Interviewer: The target is a Roadblock/LC7 domain-containing protein from Epibacterium ulvae, and the binder is a nanobody.

Target sequence: MTPQRSRRAIEQELTAIRASAMGCGLVAFGDLKTQSVLAESRDAIWKGAQLERLFTEACQALSLLEHVAGQPDHLVALAPDEARIFVRHRHDIIMLAGADLTEMQALIPKVRDILHIGAT

Starting nanobody: QVQLVESGGGLVQAGGSLTLSCVASGRTSLIYAMGWFRQAPGKEREFVAAINLRDGNTNYADSVKGRFTISRDDAKNTVYLQMNSLKPEETAVYYCAAVDLYSSGGVLTFTGYWGQGTQVTVSS

Predicted structure:
């Protein structure tokens, strides 16, 4: 497949997803195999190094789980003031992070559409 | 919240055997699965073996089936990787991994943990 979509175009779509839910401050797209972020949209309080670390940790957990529990299509992680959702399609991952899990869970269908169409 | 410490790596000749250990500490009661990955220089980290701590089921990479065995000692919060008939191409840093599982607010959640790795070198 010859990708015609630039990082900027993908980040515009991620920004639209983030803006549709006030409780979501981060949307990142990346690759499970390389454990790397390829595109992202984030509120100013998020730092790039923090994003990279969280994405890497999520990829490692997903890699272990696929060998013991099948291949879940999404995972949720909770921290004291933050929820994270990781949605996977094949080797592509979108991470959502923010304060309102319910609002972010409602984004999963849109995120899944991007993974099926735009991630290839 | 969970710390993993590997041990047992070292130098071994081809055809030899080695046992790796991974001790989990901290809030270990929620650990759902543990396993081993390895990374050779210039290669991607690859899966080796995993054990589901809830039901005891194991899974192995095709390249190690029949030669490697993952096992556990729940009293010590320890998982072992017995490696037999080692080959030079199995030289790598071996990493222990764990994932916990818990329900909060009706949502099932996971957290992943990694050790710092232990070097295994197989000489011919």
């Amino acid at each position: 497949m010859t990708p015609q979509r630039s990082r900027r175009a993908i980040e515009q779509e991620l920004t639209a997803i983030r803006a549709s839910a006030m409780g979501c401050g981060l949307v990142a797209f990346g690759d499970l195999k390389t454990q790397s972020v390829l595109a992202e949209s984030r509120d100013a309080i998020w730092k790039g190094a923090q994003l990279e670390r969280l994405f890497t940790e999520a990829c490692q957990a997903l890699s272990l789980l696929e060998h013991v529990a099948g291949q879940p299509d999404h995972l949720v992680a909770l921290a004291p003031d933050e929820a994270r959702i990781f949605v996977r399609h094949r080797h592509d991952i979108i991470m959502l992070a923010g304060a309102d899990l319910t609002e972010m869970q409602a984004l999963i269908p849109k995120v899944r559409d991007i993974l099926h169409i735009g991630a290839t | 919240q969970v710390q993993l410490v590997e041990s047992g790596g070292g130098l071994v000749q081809a055809g030899g055997s080695l046992t790796l250990s991974c001790v989990a500490s901290g809030r270990t009661s929620l650990i759902y699965a543990m396993g081993w990955f390895r990374q050779a220089p210039g290669k991607e980290r690859e899966f080796v073996a995993a054990i589901n701590l809830r039901d005891g089921n194991t899974n192995y990479a095709d390249s190690v089936k029949g030669r490697f065995t993952i096992s556990r000692d729940d009293a010590k919060n320890t998982v072992y990787l017995q490696m037999n008939s080692l080959k030079p191409e199995e030289t790598a840093v071996y990493y222990c991994a764990a994932v916990d599982l818990y329900s909060s607010g009706g949502v099932l959640t996971f957290t992943g943990y990694w050790g710092q790795g232990t070097q295994v070198t197989v000489s011919s």

How does it sit?

Designer: The prediction cannot place it reliably. All structures and binding effects here are computed, not measured. Numbering is sequential along each chain, without an antibody scheme.

Interviewer: Take Y32K in CDR1 with F110K and G112L in CDR3, none with established contacts. Should these mutations be avoided?

Designer: Together, yes; predicted binding drops. The variant has no reliable pose either, so contacts cannot explain why.

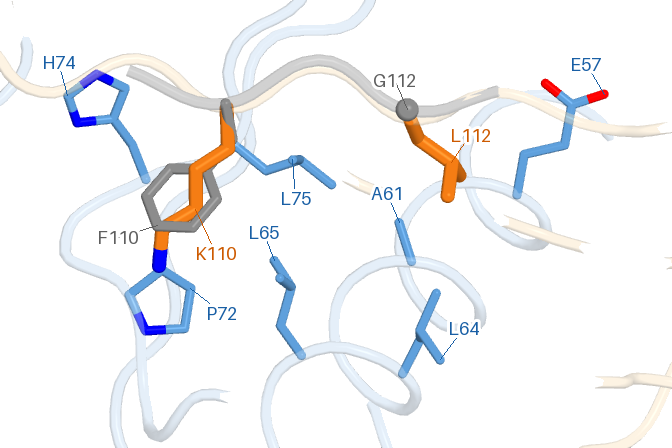
F110K and G112L near target A61, L65 and L75, with old side chains gray, new ones orange and target residues blue. Throughout, dashed lines are the polar contacts of just the one model drawn; some don't hold up in repeat predictions, and the text doesn't count them.

Interviewer: Would N52D in CDR2, with V99L and T109G in CDR3, mature affinity?

Designer: No, predicted affinity erodes. Neither parent nor variant has a dependable pose to suggest a cause.

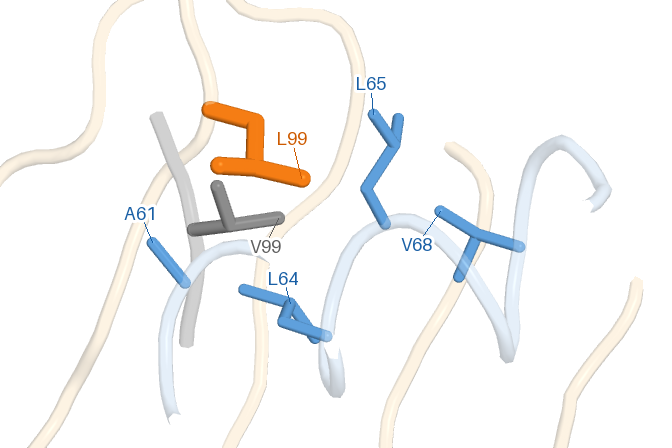
V99L near target A61, L64 and L65.

Interviewer: How does Y102L, F110Y and G112R, all in CDR3, stack up against the parent?

Designer: Behind it in predicted binding, again with no trustworthy contacts before or after.

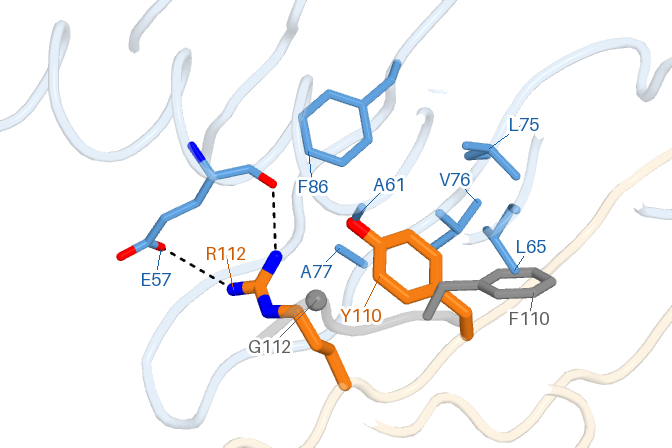
F110Y and G112R near target A61, L75 and F86.

Interviewer: Should A50I, I51Q and N59T, in CDR2, be avoided?

Designer: As a set, yes; modelled binding falls. The nanobody remains unplaced, so the starting design stays the parent.

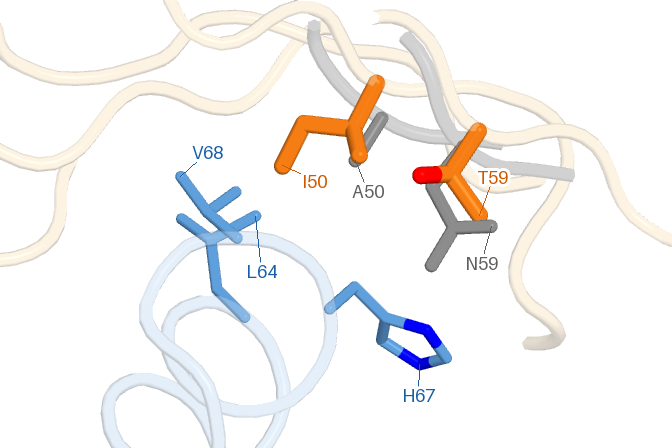
A50I and N59T near target L64, H67 and V68.

Interviewer: Would L108F, T109V and G112A, at CDR3 positions with no established partners, mature affinity?

Designer: Yes, predicted affinity improves, and this becomes the parent. A pose emerges: F108 makes a backbone-to-backbone hydrogen bond with target V76, V109 rests against target V76 and L78, and A112 grazes target A61. Valine favors an extended backbone and is less polar than threonine, which may suit this hydrophobic strand, though no mutation is isolated.

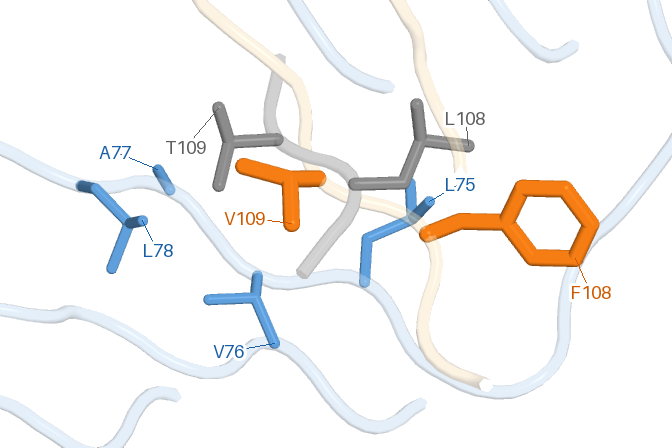
T109V and L108F near the target strand from L75 to L78.

Interviewer: In CDR2, I51 brushes target V68, while N59 lies against target H67 and hydrogen-bonds to its backbone. In CDR3, V107 contacts target V76. How does I51L, N59K and V107W compare?

Designer: It trails the parent in predicted binding, and the pose becomes uncertain. Tryptophan may crowd the strand, or lysine may forfeit the hydrogen bond.

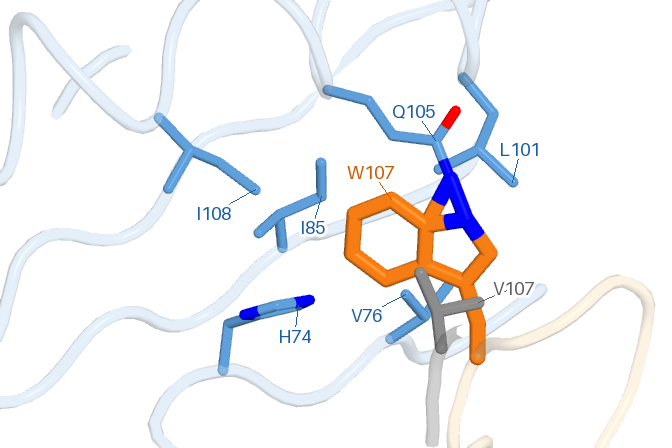
V107W near target H74, V76 and Q105.

Interviewer: In CDR3, S104 has no steady partner, V107 touches target V76, and F108 bonds to that residue's backbone. Should S104Y, V107N and F108T be avoided?

Designer: No, they boost predicted binding greatly and carry forward. Y104 settles against target L78. N107 keeps the V76 contact and adds hydrogen bonds to target H74 and Q105. T108 retains the backbone bond and meets target L75, while the binder's L101 gains contact with target L65. Polar partners for the amide and added hydrophobic contact probably help, but the credit is shared.

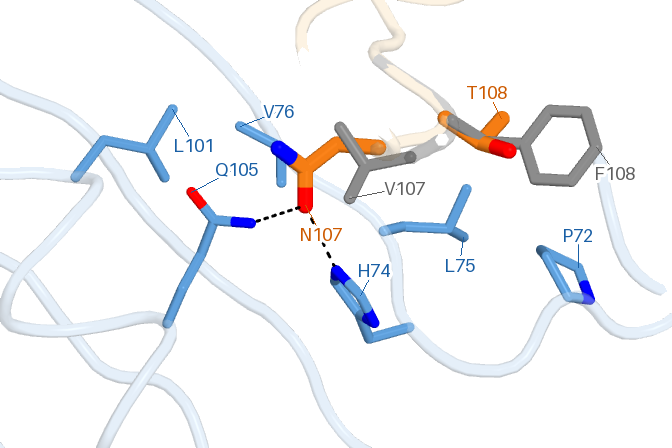
V107N and F108T near target H74, L75, V76 and Q105.

Interviewer: Y32 in CDR1 leans on target A69. Would Y32G alone mature affinity?

Designer: Yes, computed affinity rises, making this the parent. Glycine has no steady contact, but binder A33 and A50 now reach target L64, and V99 reaches target A61. Binder R45, F47 and N52 lose contacts with target Q60, H67 and V68, respectively. Removing the ring plausibly lets the nanobody settle closer to the helix.

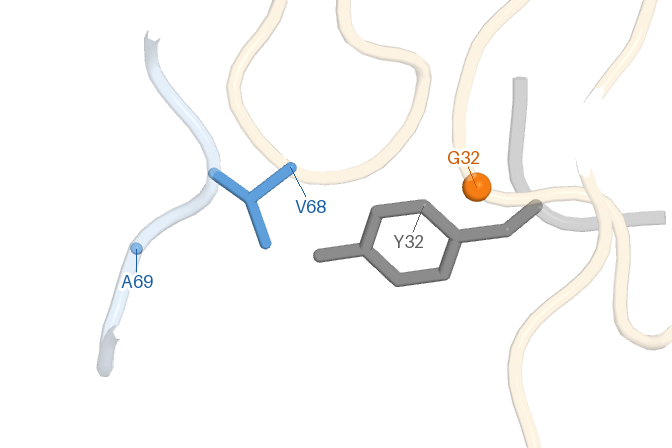
Y32G near target V68 and A69.

Interviewer: In CDR3, G105 grazes target Q105, and A112 grazes target A61. F110 nestles among target L62, L75, V76, A77 and F86, with a backbone bond to V76. How does G105A, F110G and A112S stack up?

Designer: Far behind the parent in predicted binding. G110 keeps only the backbone bond. A105 adds a backbone hydrogen bond to target Q105, and S112 skims target E57 and A61. Other contacts shift too, but the emptied hydrophobic pocket is the likeliest cause.

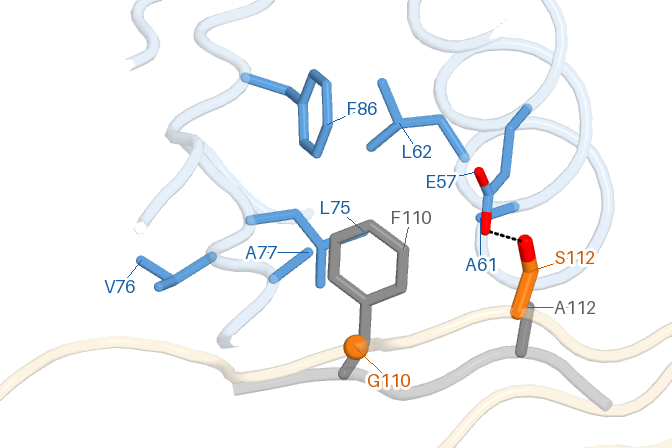
F110G and A112S near target A61, L62, L75 and F86.

Interviewer: Should F110S, changing only that pocket residue, be avoided?

Designer: Yes, predicted binding drops sharply. Serine keeps the backbone bond but packs only against target L75, and binder A50 and Y104 lose their hold on target L64 and L78. A small polar side chain apparently cannot replace the buried ring.

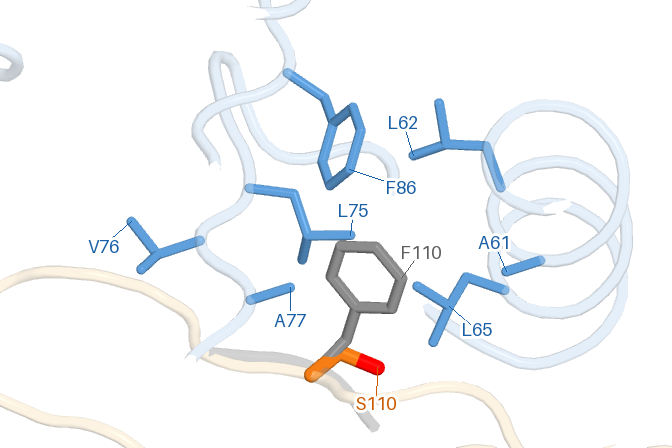
F110S near target L62, L75, A77 and F86.

Interviewer: Binder L101 touches target L65, N107 bonds to target H74 and Q105, and T108 lies along target P72, L75 and V76. Would L101S, N107R and T108R mature affinity?

Designer: No, predicted affinity erodes badly, and no reliable pose remains. Serine offers less hydrophobic surface, and two long, charged arginines may fit the strand poorly.

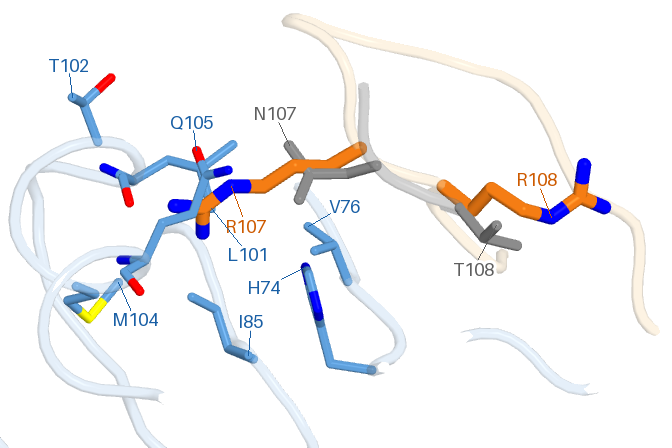
N107R and T108R near target H74, V76 and Q105.

Interviewer: V99 in CDR3 sits against target A61, L64 and L65. How does V99N compare with the parent?

Designer: Far behind in modelled binding. Asparagine still touches both leucines and even hydrogen-bonds to the A61 backbone, while binder R45 and N59 gain contacts. Burying a polar amide among leucines probably costs more than those repay.

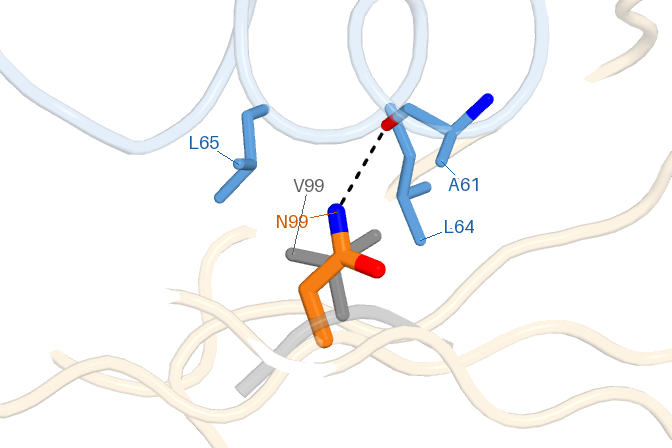
V99N near target A61, L64 and L65.

Interviewer: A33 in CDR1 rests on target L64, which G35 in CDR1 and A98 in CDR3 just brush. Should A33I, G35R and A98S be avoided?

Designer: Together, yes; predicted binding falls steeply and the pose is lost. These small residues likely leave room for L64 that isoleucine and arginine would take up.

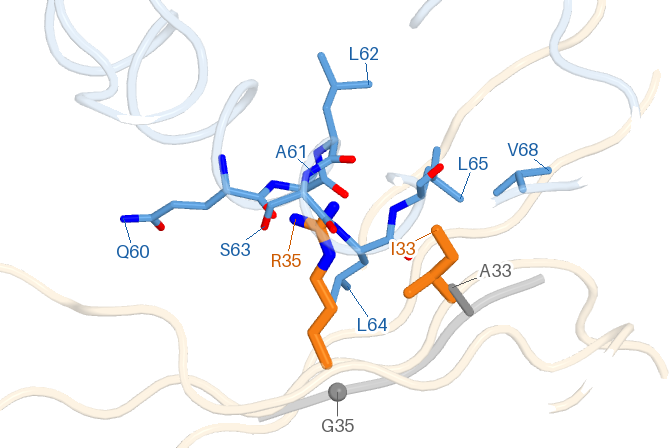
A33I and G35R near the target helix around L64.

Interviewer: Would V99Y, replacing the valine against target A61, L64 and L65, mature affinity?

Designer: No, expected affinity erodes heavily. Tyrosine keeps the leucines but loses A61. Binder A33 loses target L64, and framework F37 and R45 lose contacts with target Q60. The ring may wedge the surfaces apart.

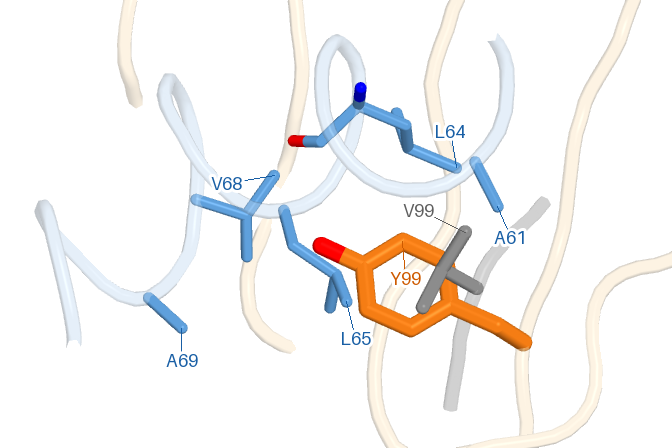
V99Y near target A61, L64 and L65.

Interviewer: And how does V99W stack up at that same helix contact?

Designer: Far behind the parent in predicted binding, with no dependable pose. Alongside asparagine and tyrosine, this suggests the site needs something both compact and nonpolar.

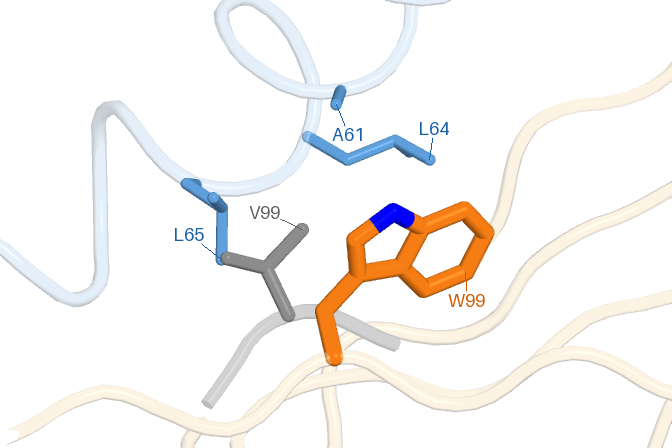
V99W near target A61, L64 and L65.

Interviewer: Which design is best overall?

Designer: The one carrying Y32G, S104Y, V107N, L108T, T109V and G112A. Its predicted binding is far better than the start's, with a confidently modelled interface.

Final nanobody: QVQLVESGGGLVQAGGSLTLSCVASGRTSLIGAMGWFRQAPGKEREFVAAINLRDGNTNYADSVKGRFTISRDDAKNTVYLQMNSLKPEETAVYYCAAVDLYSYGGNTVFTAYWGQGTQVTVSS

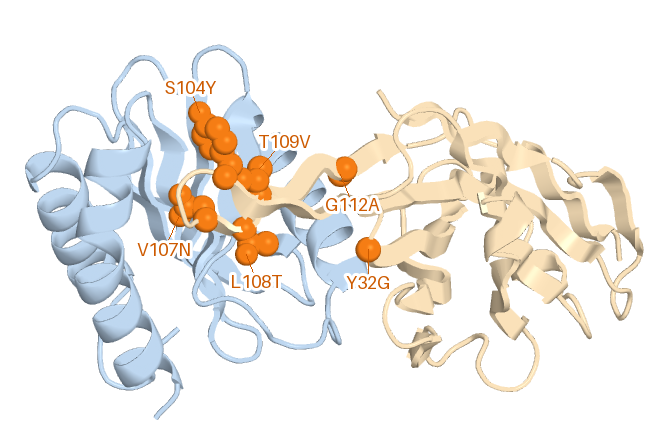
The whole final complex, target pale blue and binder pale orange, with side chains that differ from the start as orange spheres.

Interviewer: What does this target want from a binder?

Designer: The predictions favor CDR3 running along the target strand, with the backbones of binder 108 and 110 bonded to target V76. Phenylalanine at 110 fills the pocket beside target L62, L75 and F86. Supporting it, though introduced only in groups, are asparagine at 107 for target H74 and Q105, threonine at 108, and valine at 109 and tyrosine at 104 over target L78.

Against the helix, they favor valine at binder 99, leucine at 101, glycine at 32 and small residues around target L64, with framework F37, R45 and W114 meeting target Q60. They disfavor shrinking F110, putting polar or bulky residues at 99 and, less certainly, crowding 33 and 35 or placing arginines at 107 and 108. Extra hydrogen bonds do not appear to make up for lost hydrophobic fit.